Mutating a nanobody against a YybH family protein

The target, a YybH family protein from Aromatoleum evansii: MNKPVYTTALEAEAAFYDALARSDLDAMMQVWSEDDEVVCIHPDGARIVGLRAVHESWRQLFAGGTRLAVSVSQRIVAGNSLLATHNVIEHVALPGDERIAPPMIATNIYASGPRGWKMIMHHASPALETQHAVTHDGPRIVH

The starting nanobody (VHH): EVQLVESGGGLVQAGGSLRLSCVASGITSKYNPLAWYRQPPGNERDWVATIVPWYKFYADSVKGRFTVSRDNAKNTLYLQMNSLEPEDTATYYCWDDTNKIWGQGTLVTVSS

Backbone model:
């Protein structure tokens, strides 16, 4: 199996979300920089520092083997030739109709190095959804 | 060996609330995908909600009324059911997708 070399931050980001969708630990860890300074912050607020800890965290999370449908939208990009910051809205569904999770907001940071672009930080948190969106949710009550 | 035991079912008036529990025994991972299903009398088992590490998913019929959650310290999956309607009457089952096991079910009856 060839090790990927990402020529842009966008390619690295695509690989990250594909690995997330497939619960593919090997693919996930190829996206991350081999720098001890890497940080992953999961939506529950857990702050994981260092490549060994990040690897173990993804291993545990992927142990269930869940397949997801994952896409991102509203990408905001900042950076330069060495560092890229992407902010995205994450959309996650279970395979099949109508099993869609509330969205997440993520900030992903990538660095360009000798082995191409690699992720150095992932920070995801729940997007706040107001209770206004759910106050009229009763199934088929309207006649 | 993993076993799932549901509890918290019972009779409740329409508009009321119930909280169901599903206690897992045996060796389990807090990262297992867990779900609630329900089987109305005389009907097939329908999906209600799923929880995975960071995401919660709901059937449209329960969205905004039901909340799935888990307490990893107690190995317990919860389903908080609010604004109950007679069509929510069913036997509720929990499901562990990693171990491919069902619980025994707990009956919920919503009276008008």
């Amino acid at each position: 199996m060839n090790k990927p070399v990402y020529t842009t931050a966008l390619e690295a980001e695509a690989a990250f979300y594909d690995a997330l969708a497939r619960s593919d630990l090997d693919a996930m860890m190829q996206v991350w920089s081999e720098d001890d300074e890497v940080v992953c912050i999961h939506p529950d607020g857990a702050r994981i520092v260092g490549l060994r800890a990040v690897h173990e965290s993804w291993r545990q999370l992927f142990a269930g083997g869940t397949r997801l449908a994952v896409s991102v939208s509203q990408r905001i990009v900042a950076g330069n030739s060495l560092l890229a910051t992407h902010n995205v809205i994450e959309h996650v569904a279970l395979p099949g109709d109508e099993r869609i999770a509330p969205p997440m907001i993520a900030t992903n940071i990538y660095a360009s190095g000798p082995r191409g672009w690699k992720m150095i930080m992932h920070h995801a948190s729940p997007a706040l959804e107001t209770q206004h969106a759910v106050t009229h949710d009763g199934p088929r009550i309207v006649h | 060996e993993v076993q799932l035991v549901e509890s918290g079912g019972g009779l409740v008036q329409a508009g009321g609330s119930l909280r169901l529990s599903c206690v897992a025994s045996g060796i389990t991972s807090k990262y297992n995908p867990l779900a609630w299903y329900r089987q109305p009398p005389g009907n097939e088992r329908d999906w209600v909600a799923t929880i995975v590490p960071w995401y919660k998913f709901y059937a449209d019929s329960v969205k905004g009324r039901f909340t799935v959650s888990r307490d990893n310290a107690k190995n317990t999956l919860y389903l908080q059911m609010n604004s109950l309607e007679p069509e929510d009457t069913a036997t509720y089952y929990c499901w562990d997708d990693t171990n491919k096991i069902w619980g025994q079910g707990t009956l919920v009856t919503v009276s008008s």

The target site includes helical Gln60, Leu61 and Ala63, strand residues His42, Val92 and Met104, and loops bearing Pro43, Gly64, Thr66, Leu68, Leu94 and Arg99 to Pro102. The nanobody initially meets it mostly through CDR2. Numbering runs sequentially along each chain, and mutations are always in the nanobody.

All structures and binding outcomes here are computed predictions, with nothing measured. Each candidate is made from, and compared with, the best design so far, called the baseline.

1. Tyr55Ala + Tyr58Asp ranks worse. In CDR2, Tyr55 lies against the target's Leu68, Val92, Ala101 and Met104, while Tyr58 has no stable contact. The candidate cannot be placed reliably. Losing a ring from that hydrophobic patch is a plausible cause, though the added charge may also matter.

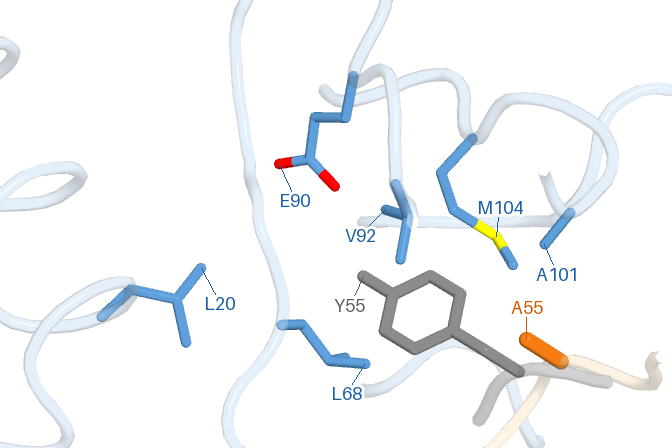
Tyr55Ala near target Leu68, Val92 and Met104, with the old side chain gray, the new one orange and target residues blue. Dashes in these pictures mark polar contacts in a single prediction; some don't hold up in repeat predictions, and the text doesn't count them.

2. Asn32Ser leaves the prediction essentially unchanged. Neither polar side chain at this CDR1 position keeps hold of the target, and the baseline stays.

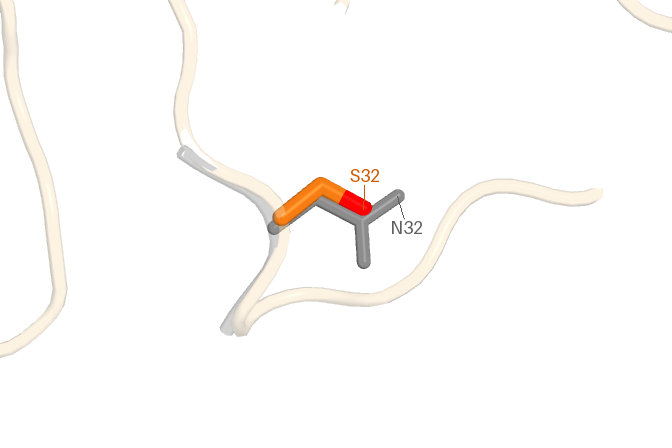
Asn32Ser, with no target residue close enough to draw.

3. Tyr55Gly comes out far behind in the prediction, and its docking is uncertain. This isolates position 55: glycine leaves nothing to cover the target's hydrophobic patch and may also loosen CDR2.

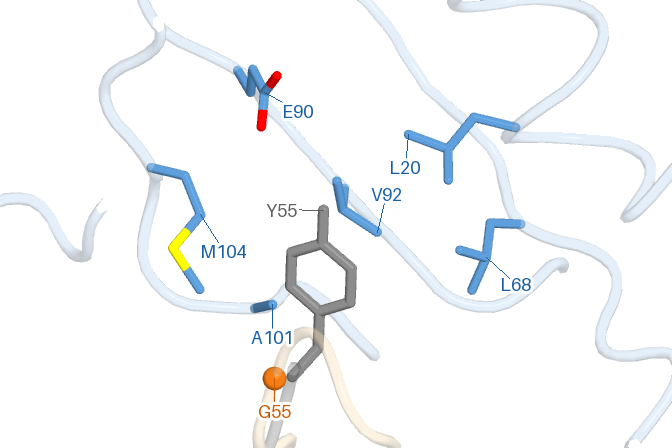
Tyr55Gly laid onto the earlier design's pose, near target Leu68, Val92 and Met104.

4. Tyr55Phe + Phe57Met has a strongly negative predicted effect. In CDR2, Phe57 normally spans target residues Val92 to Leu94 and Arg99 to Ala101. Without a trustworthy pose, the loss of the hydroxyl at 55 cannot be separated from the swap of a ring for a flexible chain at 57.

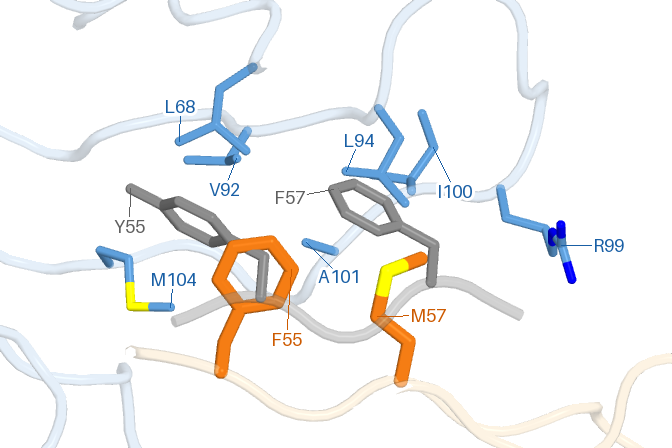
Tyr55Phe + Phe57Met near target Val92, Leu94, Arg99 and Met104.

5. Trp54Tyr + Phe57Ser ranks worse. Trp54, also in CDR2, rests on the target's His42, Pro43 and Leu61. Both mutations shrink the nonpolar surface on offer, which may explain why the model finds no dependable placement.

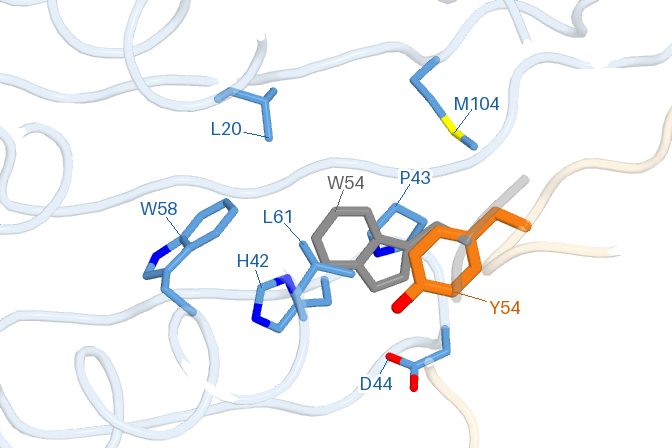
Trp54Tyr near target His42, Pro43 and Leu61.

6. Pro53Ala comes out ahead in the prediction and becomes the baseline. Proline sits against target Leu61, whereas alanine only grazes it, and the nanobody's Tyr31 loses its hydrogen bond to target Gln60. These losses do not explain the gain; perhaps CDR2 settles better without proline's backbone constraint.

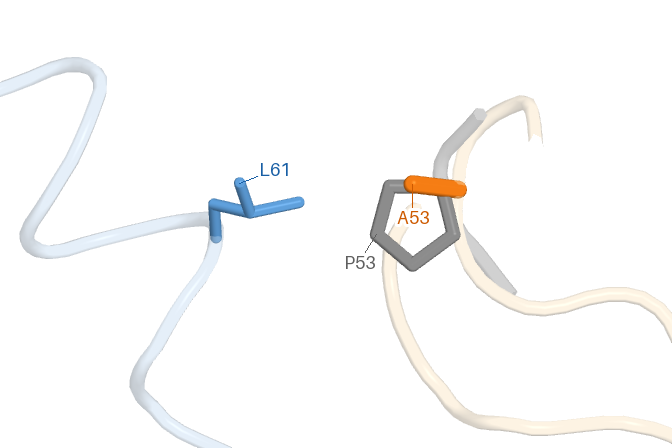
Pro53Ala beside target Leu61.

7. Asn32Ser, now on the Ala53 baseline, again ranks about level. Neither residue engages the target steadily, and Asn32 stays.

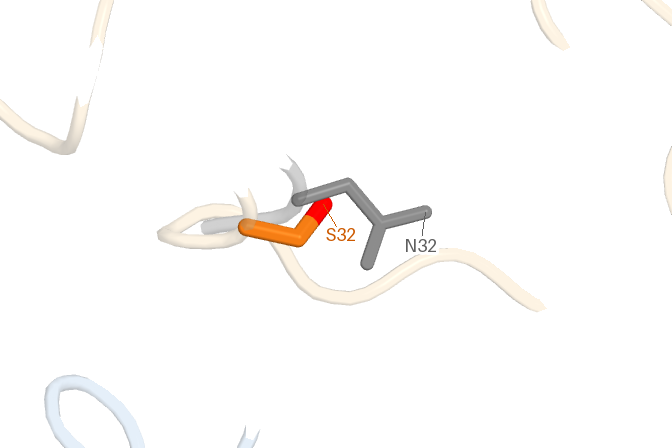
Asn32Ser, with no target residue within drawing range.

8. For Phe57Leu, the predicted effect is negative. Leucine keeps the target's Leu94 and Arg99 to Ala101 but misses Val92 and Ala93. The nanobody's Pro33 gains target Thr66, while Val52, Trp54 and Tyr55 lose target Thr66, Asp44 and Leu68, respectively. The cost seems to spread across CDR2.

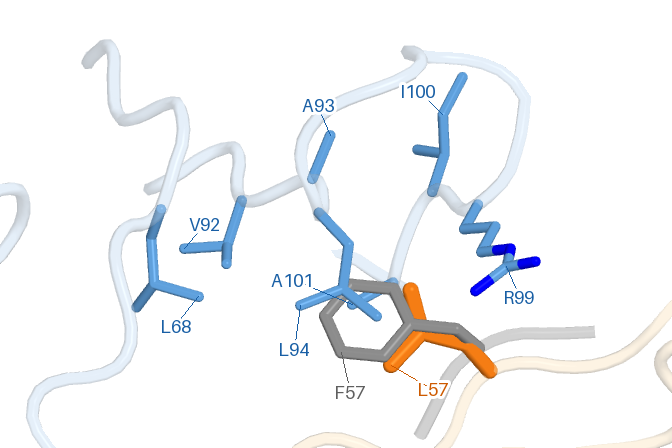
Phe57Leu near target Val92, Ala93, Leu94 and Arg99.

9. Pro33Leu + Phe57Val ranks better, and both mutations are carried forward. In CDR1, Pro33 only brushes target Thr66, but Leu33 reaches target Pro95. Valine keeps the same partners that leucine had at 57. The nanobody's Val52 and Tyr55 now meet target Leu94, although Tyr55 gives up Leu68, and Thr98 in CDR3 hydrogen-bonds to the backbone of target Gly64. A smaller residue at 57 may let neighbors close around Leu94, but the credit belongs to the pair.

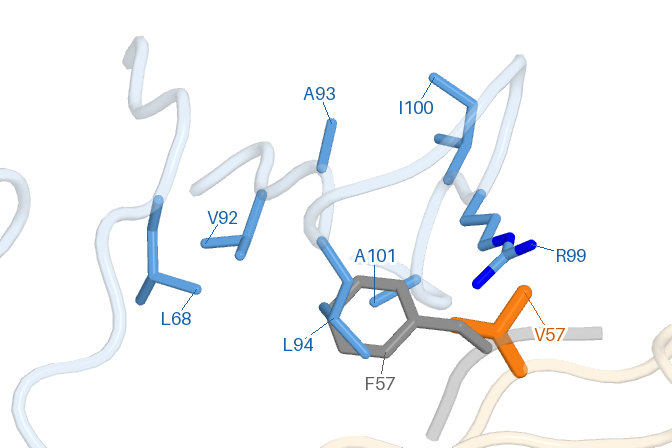
Phe57Val near target Leu94, Arg99, Ile100 and Ala101.

10. Val57Phe + Thr98Asn falls behind in the prediction. The ring regains target Val92 and Ala93, and Tyr55 regains target Leu68. However, Leu33 leaves target Pro95, Val52 and Tyr55 leave target Leu94, and Asn98 lacks threonine's hydrogen bond, merely skimming target Ala63 and Gly64. Either mutation could be responsible.

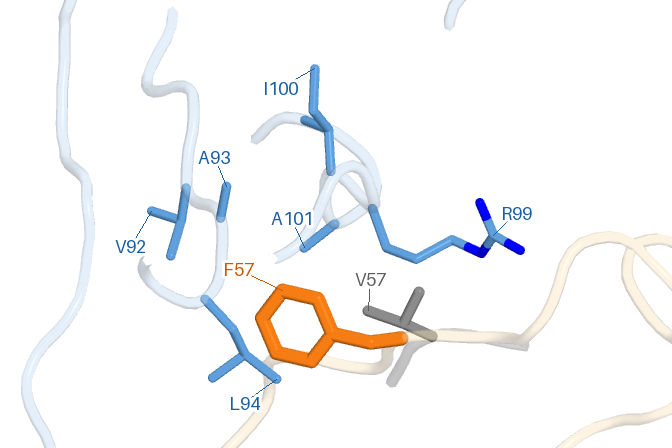
Val57Phe near target Val92, Ala93, Leu94 and Arg99.

11. Ser29Pro has a positive predicted effect and joins the baseline. Serine in CDR1 makes only glancing contact with target Gln60 and Ala63, while proline nestles against Ala63 and Gly64. Its compact nonpolar ring probably suits these small residues, and it may also stiffen the loop.

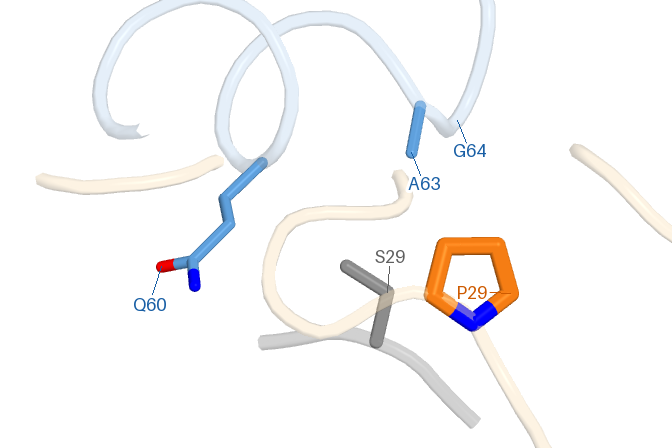
Ser29Pro near target Gln60, Ala63 and Gly64.

12. Val57Ile ranks worse. Both side chains touch the target's Leu94 and Arg99 to Ala101, so the contacts offer no explanation. The extra carbon may crowd a space that valine already fills.

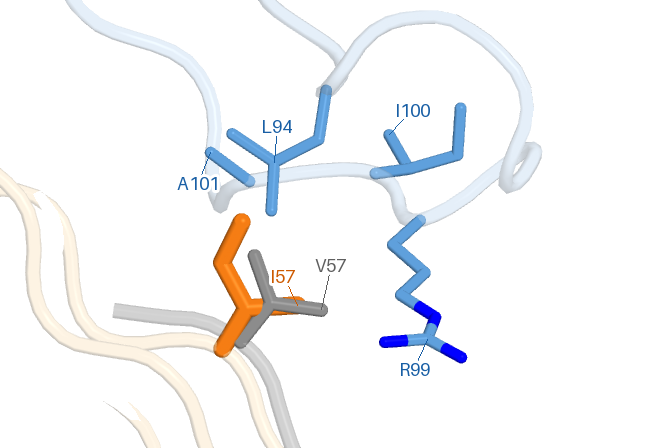
Val57Ile near target Leu94, Arg99, Ile100 and Ala101.

13. Val57Leu + Thr98Asp ranks far worse. Leucine keeps valine's partners, but Leu33 shifts from target Pro95 to Leu94, and Tyr55 loses Leu94. Asp98 forfeits the hydrogen bond to target Gly64 and scarcely reaches it. A carboxylate cannot donate a hydrogen bond as threonine can, which may compound the effect of added bulk at 57.

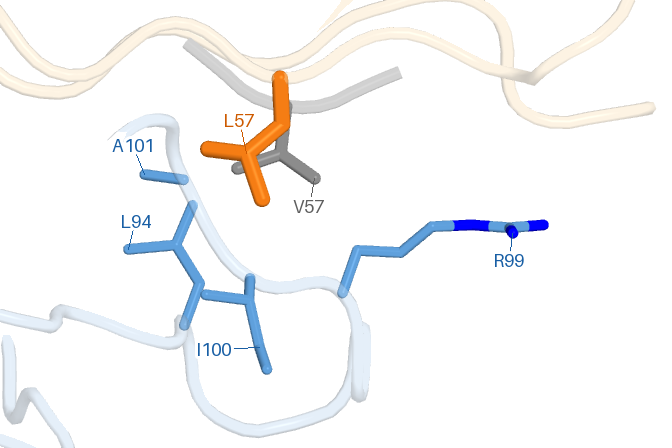
Val57Leu near target Leu94, Arg99, Ile100 and Ala101.

14. With Leu33Phe + Trp54Asp, the predicted effect is strongly negative, and no reliable arrangement emerges. Baseline Trp54 covers the target's His42, Pro43, Asp44, Leu61 and Met104. Aspartate would strip that cover and put a negative charge near Asp44, while phenylalanine may be too large beside target Pro95. Their shares are unknown.

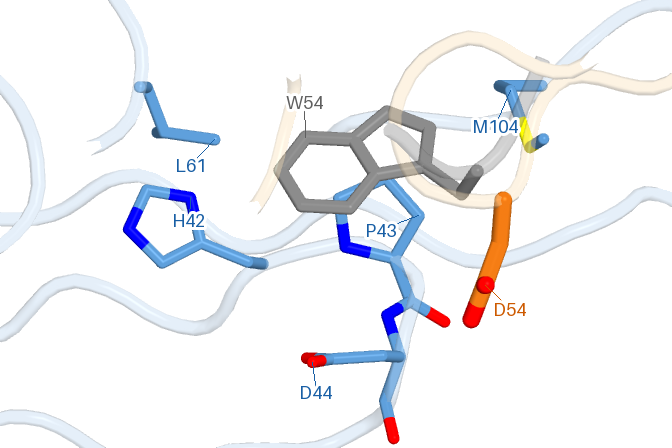
Trp54Asp near target His42, Pro43, Asp44, Leu61 and Met104.

15. Lys30Gln + Tyr31Lys comes out far behind in the prediction. In CDR1, Lys30 hardly reaches target Gln60, and Tyr31 leans on Gln60 and Leu61. Gln30 now meets Leu61, while Lys31 lies among target Leu61, Phe62, Thr66 and Leu68, hydrogen-bonding to Ser23 and the target backbone. Meanwhile Thr98 loses target Gly64 altogether. That loss, and a charge in largely nonpolar surroundings, may outweigh the new bonds.

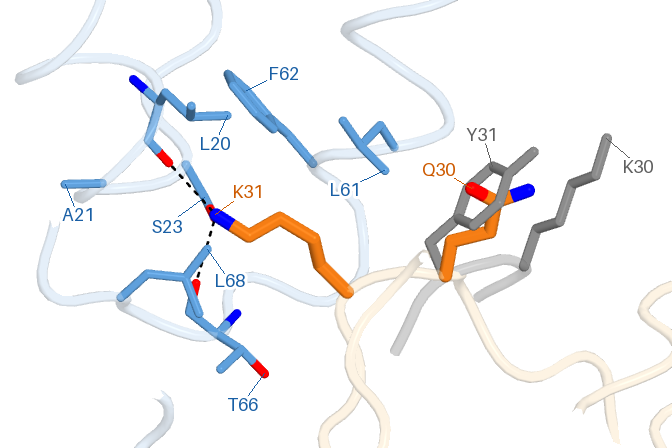
Lys30Gln + Tyr31Lys near target Leu20, Ser23, Leu61, Phe62 and Thr66.

16. Lys56Ile makes no appreciable predicted difference and is not kept. Lysine sits at the fringe of target Pro102, and isoleucine only skims Ala101 and Pro102. This CDR2 position seems too peripheral for added hydrophobicity to help.

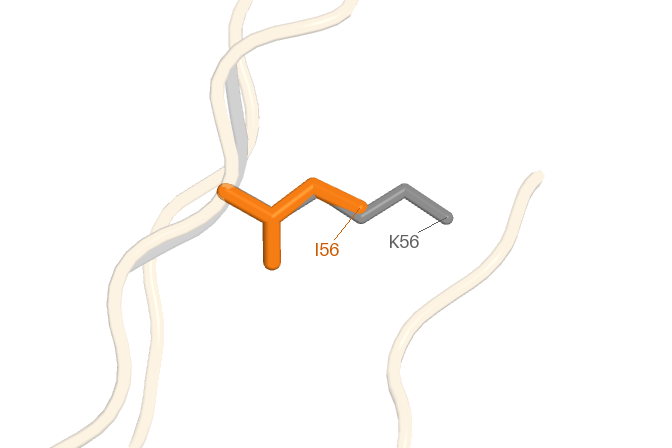
Lys56Ile, with no target residue near enough to show.

17. Tyr31Gly ranks about the same, so tyrosine stays. The ring's contacts with target Gln60 and Leu61 vanish, and Pro29 loses target Gly64. In exchange, the Gly31 backbone hydrogen-bonds to target Thr66, and Lys30 forms a salt bridge with target Asp44. These changes apparently balance.

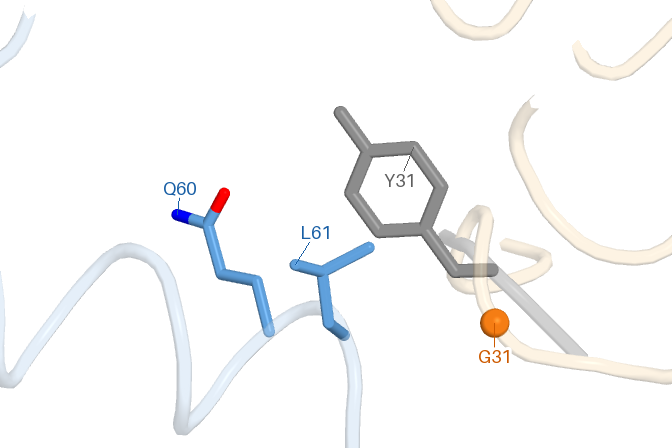
Tyr31Gly beside target Gln60 and Leu61.

18. Tyr55Thr ranks worse. Tyrosine touches the target's Val92, Leu94, Ala101 and Met104, but threonine keeps only Ala101. Val52 also loses target Thr66, and Trp54 loses target Met104. A new hydrogen bond from framework Tyr37 to target Arg99 does not appear to compensate for the uncovered hydrophobic surface.

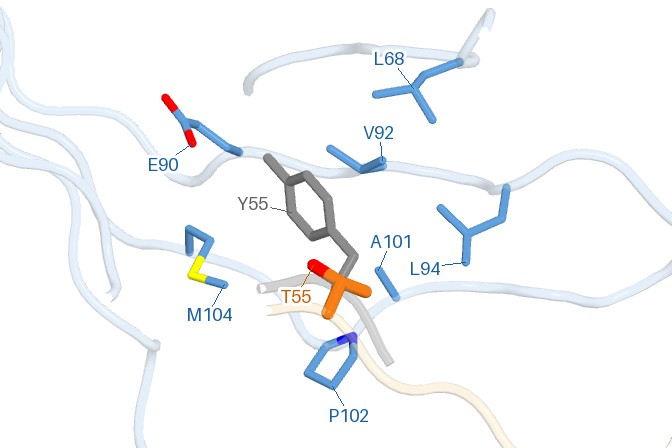
Tyr55Thr near target Val92, Leu94, Ala101 and Met104.

The best design is candidate 11, carrying Ser29Pro + Pro33Leu + Pro53Ala + Phe57Val. It ranks far better than the start, and its interface is predicted with confidence.

Its sequence: EVQLVESGGGLVQAGGSLRLSCVASGITPKYNLLAWYRQPPGNERDWVATIVAWYKVYADSVKGRFTVSRDNAKNTLYLQMNSLEPEDTATYYCWDDTNKIWGQGTLVTVSS

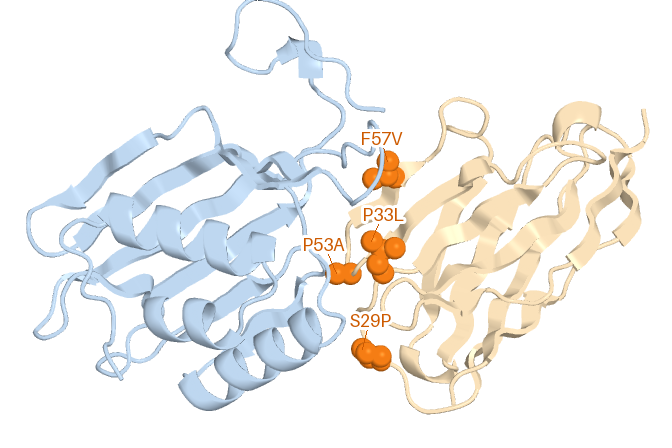
The final complex, with the target pale blue, the nanobody pale orange and side chains that differ from the start as orange spheres.

The predictions favor a largely hydrophobic interface centered on CDR2. Position 55 has the clearest need, for tyrosine over the target's Val92, Leu94, Ala101 and Met104. Trp54 supplies a broad ring over target His42, Pro43 and Leu61, although its replacements appear only in pairs. Alanine is preferred to proline at 53. Compact valine at 57, against target Leu94 and Arg99 to Ala101, is favored together with Leu33 on target Pro95. At the edge, Pro29 suits target Ala63 and Gly64, and Thr98 provides a hydrogen bond to the Gly64 backbone.

The predictions are indifferent to serine at 32, isoleucine at 56 and glycine at 31. They argue against small residues at 55 and against enlarging Val57. Less certainly, since the evidence comes from paired mutations, they disfavor aspartate at 54, lysine at 31 and changes that break Thr98's hold on the target backbone.